Target, the transcription factor Pcc1 from an unclassified Phytomonas: MSSCPSVSELGPHFECTIRLPTPDSVSANILFTILKYEQSLSGITKQVDLCQNDTTSSTVVIVLQGATMRSLRVAVNSTLEQAKLVLRTMRLYPPNTQQCEA

Starting design, an 80-residue minibinder: SDEEEFMKDMEERLDEIREIMNSPEPPEEAEEVLAALAKNPAKKILRSLFRGLEGQSPTPYTPPDAESQAPIYFSFKEYN

Here is the predicted structure of the unmutated complex.
């Protein structure tokens, strides 16, 4: 009987999932795009998805995986700081959906 | 424990995001936001999606009541 790969992967053993609801699909798309294309730290796997739970609202889902809690914490902090910046910008300068004046 | 510290740190950071999303008062620090955008690797995307932020007066949005918005969700998992 030939041996199967008997070595379990000892890679990422910590995972964090964050769901960020947004008030509309334009805001969700902006947040998704920025977070998805931000470079991950070495040794960190980042998945960013856009989920639609209602007809008018969307949620940005972020899954981060790392081998240690320390590396995961750094990656989470970086990702949340980026999200915070984007959200602050959109609160001050709303995207096109907020600028429908005339 | 490390997990407890991580969870508390995470909750504090999520609270900051909740305040930005749900606070009836907008951030008062437009100049700090613009400075952070200038240093941020994603600034090109932000600039293309927002019309010339420099020189514009902020037009803050007042969000709906916080009770009517979905909460930010997070979870943490360890695999062995």
């Amino acid at each position: 009987m030939s041996s199967c790969p008997s070595v379990s992967e000892l890679g990422p053993h910590f995972e964090c999932t964050i769901r960020l609801p947004t008030p509309d699909s334009v805001s969700a798309n902006i947040l998704f795009t920025i977070l998805k294309y931000e470079q991950s730290l070495s040794g960190i796997t980042k998945q960013v998805d856009l989920c639609q739970n209602d007809t008018t609202s969307s949620t940005v889902v972020i899954v981060l995986q790392g081998a240690t809690m320390r590396s995961l914490r750094v990656a989470v902090n970086s990702t949340l700081e980026q999200a915070k910046l984007v959200l602050r910008t959109m609160r001050l300068y709303p995207p096109n959906t907020q600028q429908c004046e005339a | 424990s490390d997990e407890e510290e991580f969870m508390k740190d995470m909750e504090e950071r999520l609270d900051e995001i909740r305040e930005i999303m749900n606070s009836p008062e907008p951030p008062e620090e437009a100049e700090e936001v613009l400075a952070a955008l200038a240093k941020n690797p994603a600034k090109k995307i932000l600039r293309s999606l927002f019309r010339g932020l420099e020189g514009q007066s902020p037009t803050p949005y007042t969000p709906p009541d916080a009770e009517s918005q979905a909460p930010i969700y997070f979870s943490f998992k360890e695999y062995n």

The site has two parts. The binder's helices and loops wrap the target helix running from Met69 to Leu92, while its closing strand pairs with the target strand from His13 to Arg19. Every structure and outcome here is computed rather than measured. Swaps are always in the binder, the residues they touch are the target's, and each variant is compared with the baseline, the best design so far.

## Variant 1

Q: Is leucine 37 to aspartate, with alanine 70 to methionine, an upgrade? Leu37 rests on target Leu85, and Ala70 on Pro21.

A: No, a predicted downgrade. Met70 keeps Pro21 and reaches Asn53, but Asp37 finds no lasting partner. A charge probably suits the greasy Leu85 poorly.

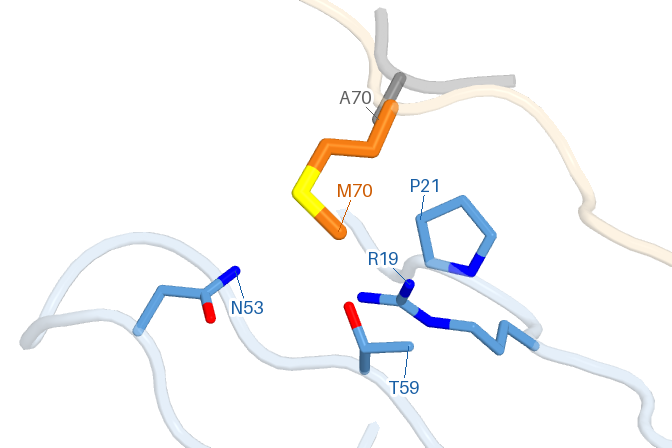
Alanine 70 to methionine near target Pro21 and Asn53, with the old side chain gray, the new one orange and target residues blue. Dashes in these pictures mark polar contacts in a single prediction; only those that persist from model to model count as bonds in the text.

## Variant 2

Q: Is binding enhanced by alanine 42 to leucine, tyrosine 73 to glutamate and glutamate 78 to histidine? Ala42 grazes target Gln82, Tyr73 pairs backbones with Arg19, and Glu78 touches Phe14.

A: No, predicted binding is essentially unaltered. Leu42 reaches Ile34, Tyr37 and Glu38, Glu73 adds a salt bridge to Arg19, and His78 stays on Phe14. The contacts don't explain why these additions bring no gain.

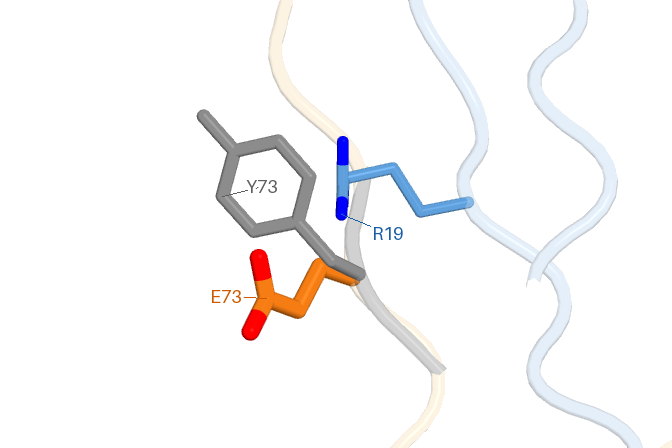
Tyrosine 73 to glutamate beside target Arg19.

## Variant 3

Q: Do serine 57 to lysine and phenylalanine 76 to leucine give the target a stronger partner? Ser57 brushes target Tyr93, and Phe76 sits against Phe14, Met69 and Leu72.

A: No, an equivalent one in the model. Lys57 remains peripheral and Leu76 makes only light contact, so a smaller hydrophobe seems tolerable at 76.

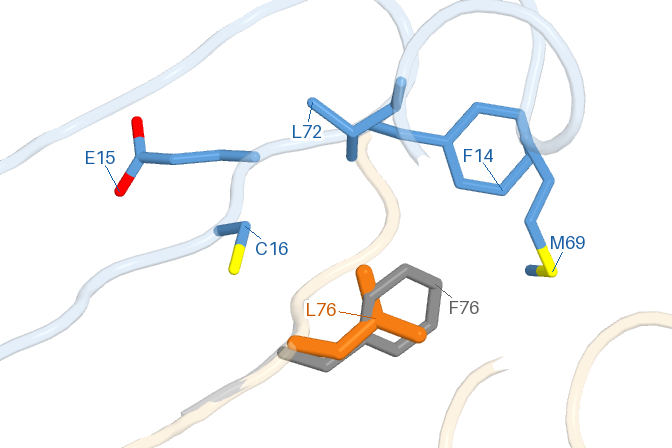
Phenylalanine 76 to leucine among target Phe14, Met69 and Leu72.

## Variant 4

Q: Would proline 27 to valine, alanine 30 to phenylalanine and alanine 70 to isoleucine improve our hit? Pro27 lies on target Arg91 and Leu92, Ala30 skims Leu92 and Tyr93, and Ala70 meets Pro21.

A: No, a computed setback. Ile70 adds Asn53, but Phe30 only grazes Leu92 and Val27 loses its hold. Binder Tyr61 and Pro63 also give up contacts with Arg91, so proline may help organize this corner.

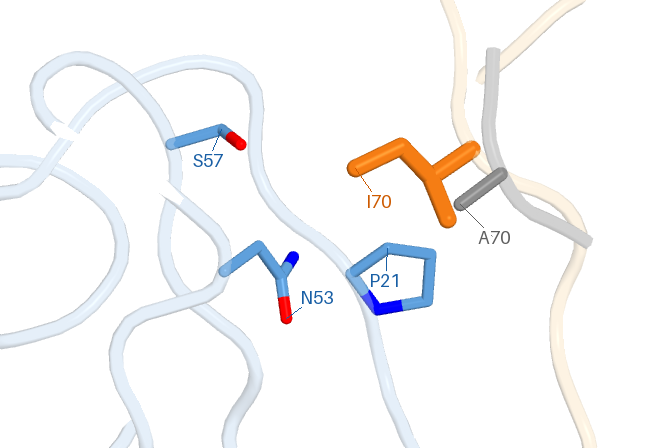
Alanine 70 to isoleucine near target Pro21 and Asn53.

## Variant 5

Q: Is the trio of glutamate 16 to phenylalanine, alanine 42 to phenylalanine and serine 75 to tyrosine an upgrade? Glu16 bridges to target Lys84 but sits near Glu81, Ala42 grazes Gln82, and Ser75 pairs backbones with Thr17.

A: No, a large predicted downgrade, with no reliable model of the complex. Three new rings may crowd the interface or disturb the fold, but none can be singled out.

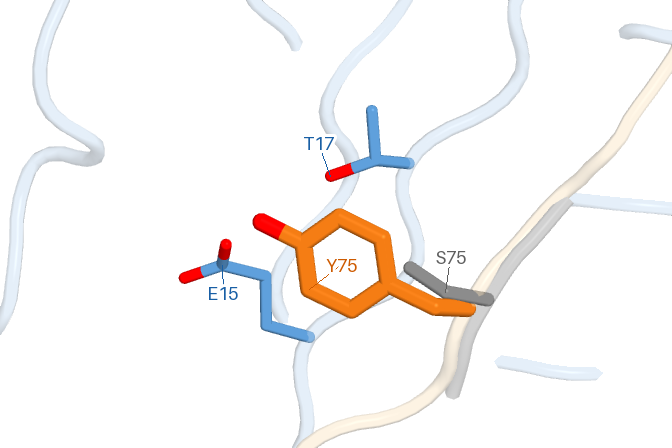
Serine 75 to tyrosine by target Glu15 and Thr17.

## Variant 6

Q: Is binding enhanced by proline 27 to isoleucine and phenylalanine 76 to histidine? Pro27 touches target Arg91 and Leu92, and Phe76 touches Phe14, Met69 and Leu72.

A: No, predicted binding is diminished. Ile27 has no stable contact, and the same neighboring contacts with Arg91 vanish as with valine. His76 keeps only Met69, perhaps being too polar for this patch.

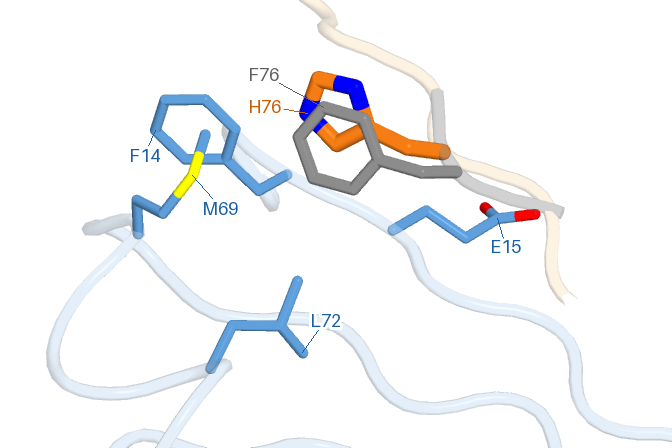
Phenylalanine 76 to histidine near target Phe14, Met69 and Leu72.

## Variant 7

Q: Do arginine 13 to lysine, leucine 46 to phenylalanine and lysine 77 to arginine make a stronger partner? Arg13 engages target Asn77, Leu80 and Glu81, Leu46 touches Ile34 and Val86, and Lys77 pairs backbones with Glu15.

A: Yes, a stronger one by prediction, and it becomes the baseline. Lys13 keeps the salt bridge to Glu81, though it drops a hydrogen bond to Asn77 and nears the like-charged Lys84. Arg77 preserves the pairing. Phe46 adds Gln82 and Leu85, plausibly filling the space between target helices better, though its effect is not isolated.

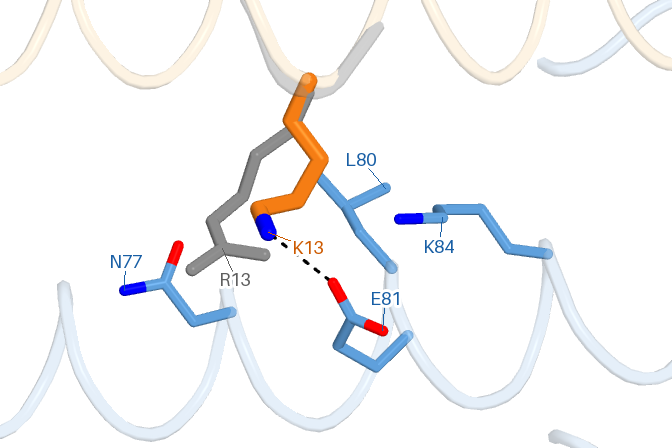
Arginine 13 to lysine among target Asn77, Leu80, Glu81 and Lys84.

## Variant 8

Q: Would serine 23 to proline, phenylalanine 46 to histidine, threonine 59 to valine and serine 75 to arginine improve our hit? Ser23, Thr59 and Ser75 hydrogen-bond through backbone atoms to target Arg91, Leu92 and Thr17 respectively. Phe46 nestles against Ile34, Leu85 and Val86.

A: No, a severe computed setback, leaving no trustworthy binding arrangement. Suspects include a polar ring in a greasy spot, a stiffened loop and, again, bulk at 75.

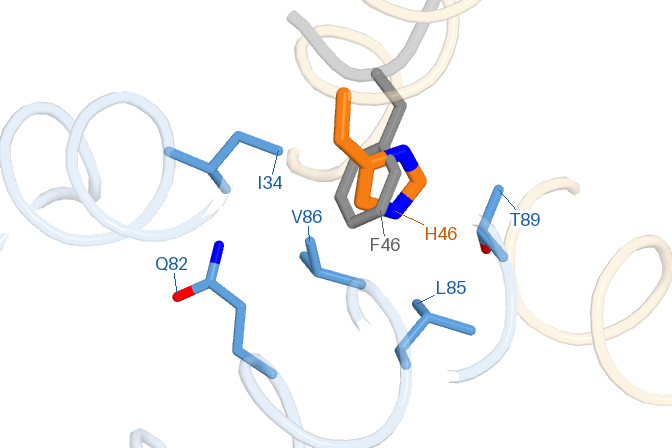
Phenylalanine 46 to histidine among target Ile34, Leu85 and Val86.

## Variant 9

Q: Is proline 26 to glutamine, with proline 58 to leucine, an upgrade? Pro26 skims target Arg91 and Leu92, while Pro58 rests on Leu92 and Tyr93.

A: No, more of a sidegrade in the model. Gln26 stays marginal and Leu58 keeps only Tyr93. Binder Glu29 gains salt bridges to Arg88 and Arg91, possibly offsetting lost hydrogen bonds to Arg91.

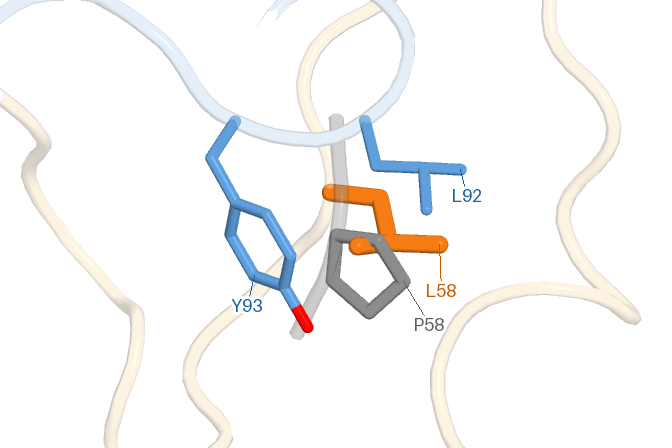
Proline 58 to leucine beside target Leu92 and Tyr93.

## Variant 10

Q: Is binding enhanced by proline 27 to alanine, proline 64 to alanine and proline 71 to valine? Pro27 now lies on target Arg88 and Arg91, Pro64 has no regular partner, and Pro71 brushes Arg19 and Pro21.

A: No, modelled binding is diminished. Positions 64 and 71 remain detached or nearly so, while Ala27 merely grazes Leu92. Every replacement of Pro27 has accompanied a decline, suggesting its rigid ring matters.

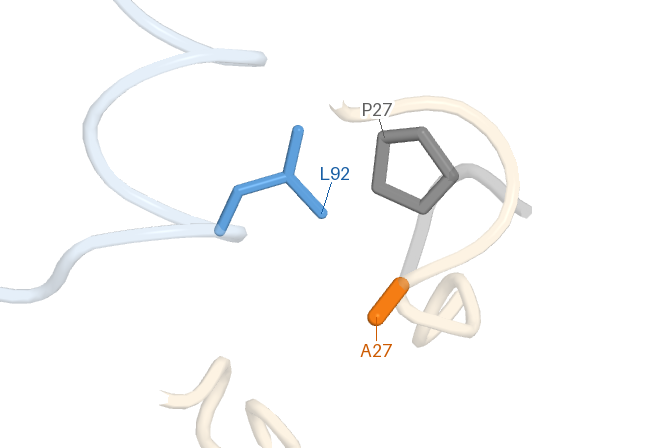
Proline 27 to alanine near target Leu92, with the old binder laid onto the new pose.

## Variant 11

Q: Do methionine 10 to valine, glutamate 25 to methionine, isoleucine 45 to leucine and tyrosine 61 to glutamine make a stronger partner? Met10 touches target Val76, and Ile45 touches Ile34. Glu25 and Tyr61 hydrogen-bond to Arg91, with Tyr61 also covering Pro94.

A: Yes, a stronger predicted partner, and all four carry forward. Met25 lies along Arg91 and Leu92, but Val10, Leu45 and Gln61 make only glancing contact. The contacts offer no clear explanation for the gain.

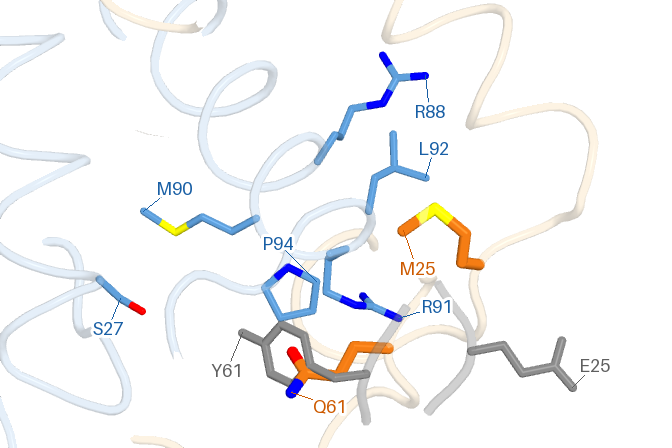
Tyrosine 61 to glutamine and glutamate 25 to methionine around target Arg91, Leu92 and Pro94.

## Variant 12

Q: Would methionine 25 to isoleucine, phenylalanine 46 to leucine and phenylalanine 76 to leucine improve our hit? Met25 touches target Arg91 and Leu92, Phe46 stretches from Ile34 to Leu85 and Thr89, and Phe76 covers Phe14, Cys16, Met69 and Leu72.

A: No, a lateral change by prediction. Ile25 adds Arg88, while Leu46 keeps only Ile34 and Leu76 only Cys16. New contacts from binder Ser48, Leu49 and Arg51 to Asn96 may compensate. Neither ring appears essential.

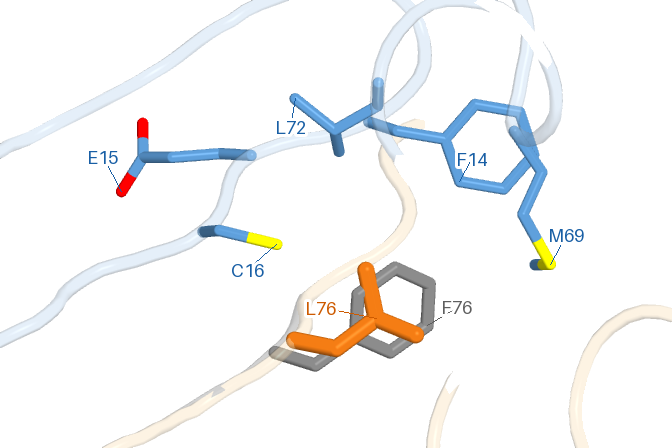
Phenylalanine 76 to leucine near target Phe14, Cys16, Met69 and Leu72.

## Variant 13

Q: Is the set of glutamate 3 to proline, methionine 25 to glutamate and glutamine 61 to tyrosine an upgrade? Glu3 touches target Met69, Met25 lies on Arg91 and Leu92, and Gln61 brushes Met90 and Arg91.

A: No, a computed sidegrade. Pro3 keeps Met69, Glu25 hardly reaches Arg91, and Tyr61 regains Arg91 and Pro94. Undoing two of variant 11's swaps costs little, hinting that its gain owes something to positions 10 or 45.

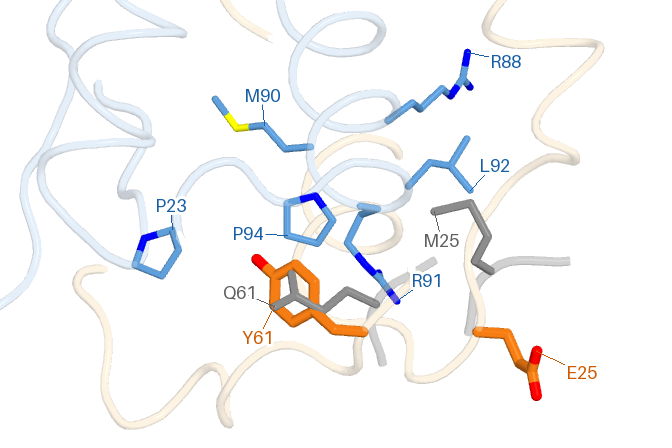
Glutamine 61 to tyrosine and methionine 25 to glutamate around target Arg91, Leu92 and Pro94.

## Variant 14

Q: Is binding enhanced by glutamate 16 to leucine and glutamate 78 to histidine? Glu16 sits between the attraction of target Lys84 and the repulsion of Glu81, and Glu78 touches Phe14.

A: Yes, predicted binding is enhanced, giving a new baseline. Leu16 only skims Lys84, and His78 stays on Phe14. Since His78 also appears in the neutral variant 2, relief of repulsion at 16 is a plausible cause. That alone is no guarantee, as variant 5 also removes this charge, using a bulkier residue.

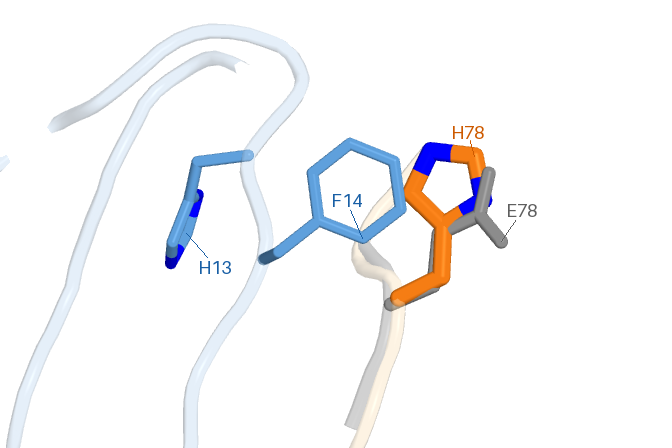
Glutamate 78 to histidine beside target His13 and Phe14.

## Variant 15

Q: Do glutamate 29 to lysine, serine 57 to asparagine and arginine 77 to tyrosine make a stronger partner? Glu29 forms a salt bridge with target Arg88, Ser57 brushes Tyr93, and Arg77 pairs backbones with Glu15.

A: No, a much weaker one in the model. Asn57 and Tyr77 keep the old contacts, but Lys29 puts a positive charge beside Arg88. Repulsion is a likelier cause than the missing bridge, which variant 7 loses while improving.

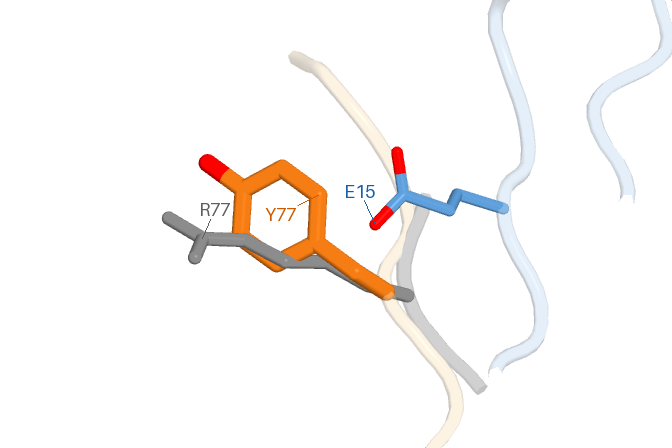
Arginine 77 to tyrosine beside target Glu15.

## Variant 16

Q: Would glutamate 5 to tryptophan, isoleucine 20 to glutamine, serine 23 to glutamate and leucine 53 to tryptophan improve our hit? Glu5 grazes target Arg73, and Leu53 rests on Tyr93. Ile20 lies against Lys84, Leu87 and Arg88 and, like Ser23, hydrogen-bonds to Arg91.

A: No, a major predicted setback. Trp5 settles on Arg73, Trp53 adds a hydrogen bond to Tyr93, and Glu23 keeps its bond. However, Gln20 and binder Met21 both lose Leu87, so the polar swap may break up a hydrophobic cluster.

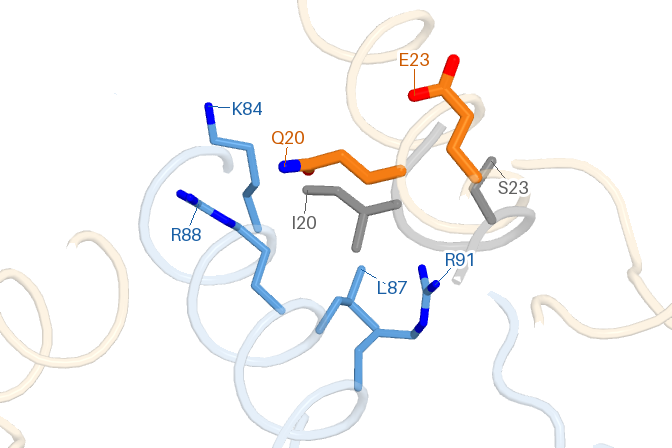
Isoleucine 20 to glutamine and serine 23 to glutamate near target Lys84, Leu87, Arg88 and Arg91.

## Variant 17

Q: Is the combination of phenylalanine 6 to valine, lysine 13 to isoleucine and alanine 42 to serine an upgrade? Phe6 covers target Met69, Arg73 and Val76, Lys13 touches Asn77 and Leu80, and Ala42 meets Tyr37.

A: No, a steep computed downgrade, and the binder can no longer be placed with confidence. Shrinking Phe6 may leave a gap, but the other swaps could share the blame.

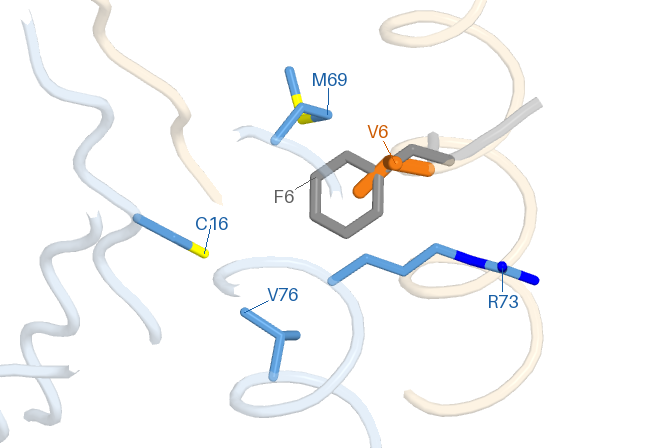
Phenylalanine 6 to valine among target Met69, Arg73 and Val76.

## What this target wants

The best design is variant 14, which also carries the swaps from variants 7 and 11. It is predicted to be far better than the start, with a confidently modelled interface.

Final sequence: SDEEEFMKDVEEKLDLIREIMNSPMPPEEAEEVLAALAKNPAKKLFRSLFRGLEGQSPTPQTPPDAESQAPIYFSFRHYN

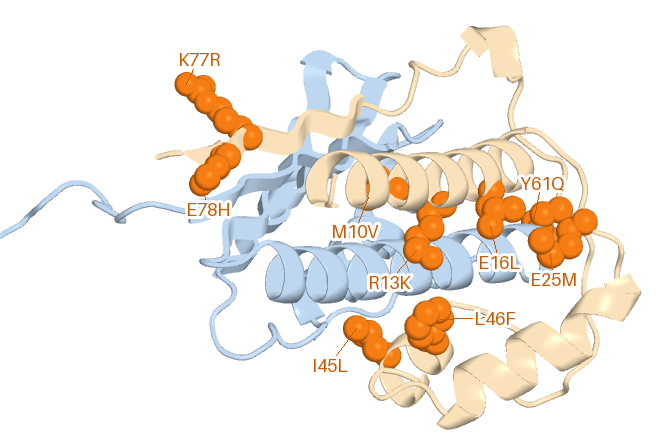
The final complex, with the target pale blue, the binder pale orange and side chains that differ from the start as orange spheres.

The predictions favor hydrophobic coverage of the target's helices, though all the evidence comes from grouped swaps. Binder Phe6 covers Met69 and Val76, Leu14 and Ile17 meet Leu80, Ile20 and Met21 hold Leu87, and Leu37 rests on Leu85. Leu45, Phe46, Leu49 and Phe50 fill the region around target Ile30, Ile34 and Thr89. Phenylalanine or leucine serves at binder positions 46 and 76, while variants with histidine there fare worse.

Along the target's strand, the models favor intact backbone pairing from binder positions 73, 75, 77 and 79, with a small serine at 75. Elsewhere in the binder they favor proline at 27, serine at 23, alanine at 70, leucine at 16, lysine or arginine at 13, and glutamates at 29 and 32 facing target Arg88. They argue against a positive charge beside that arginine, polar residues on the greasy patches, and several bulky additions at once.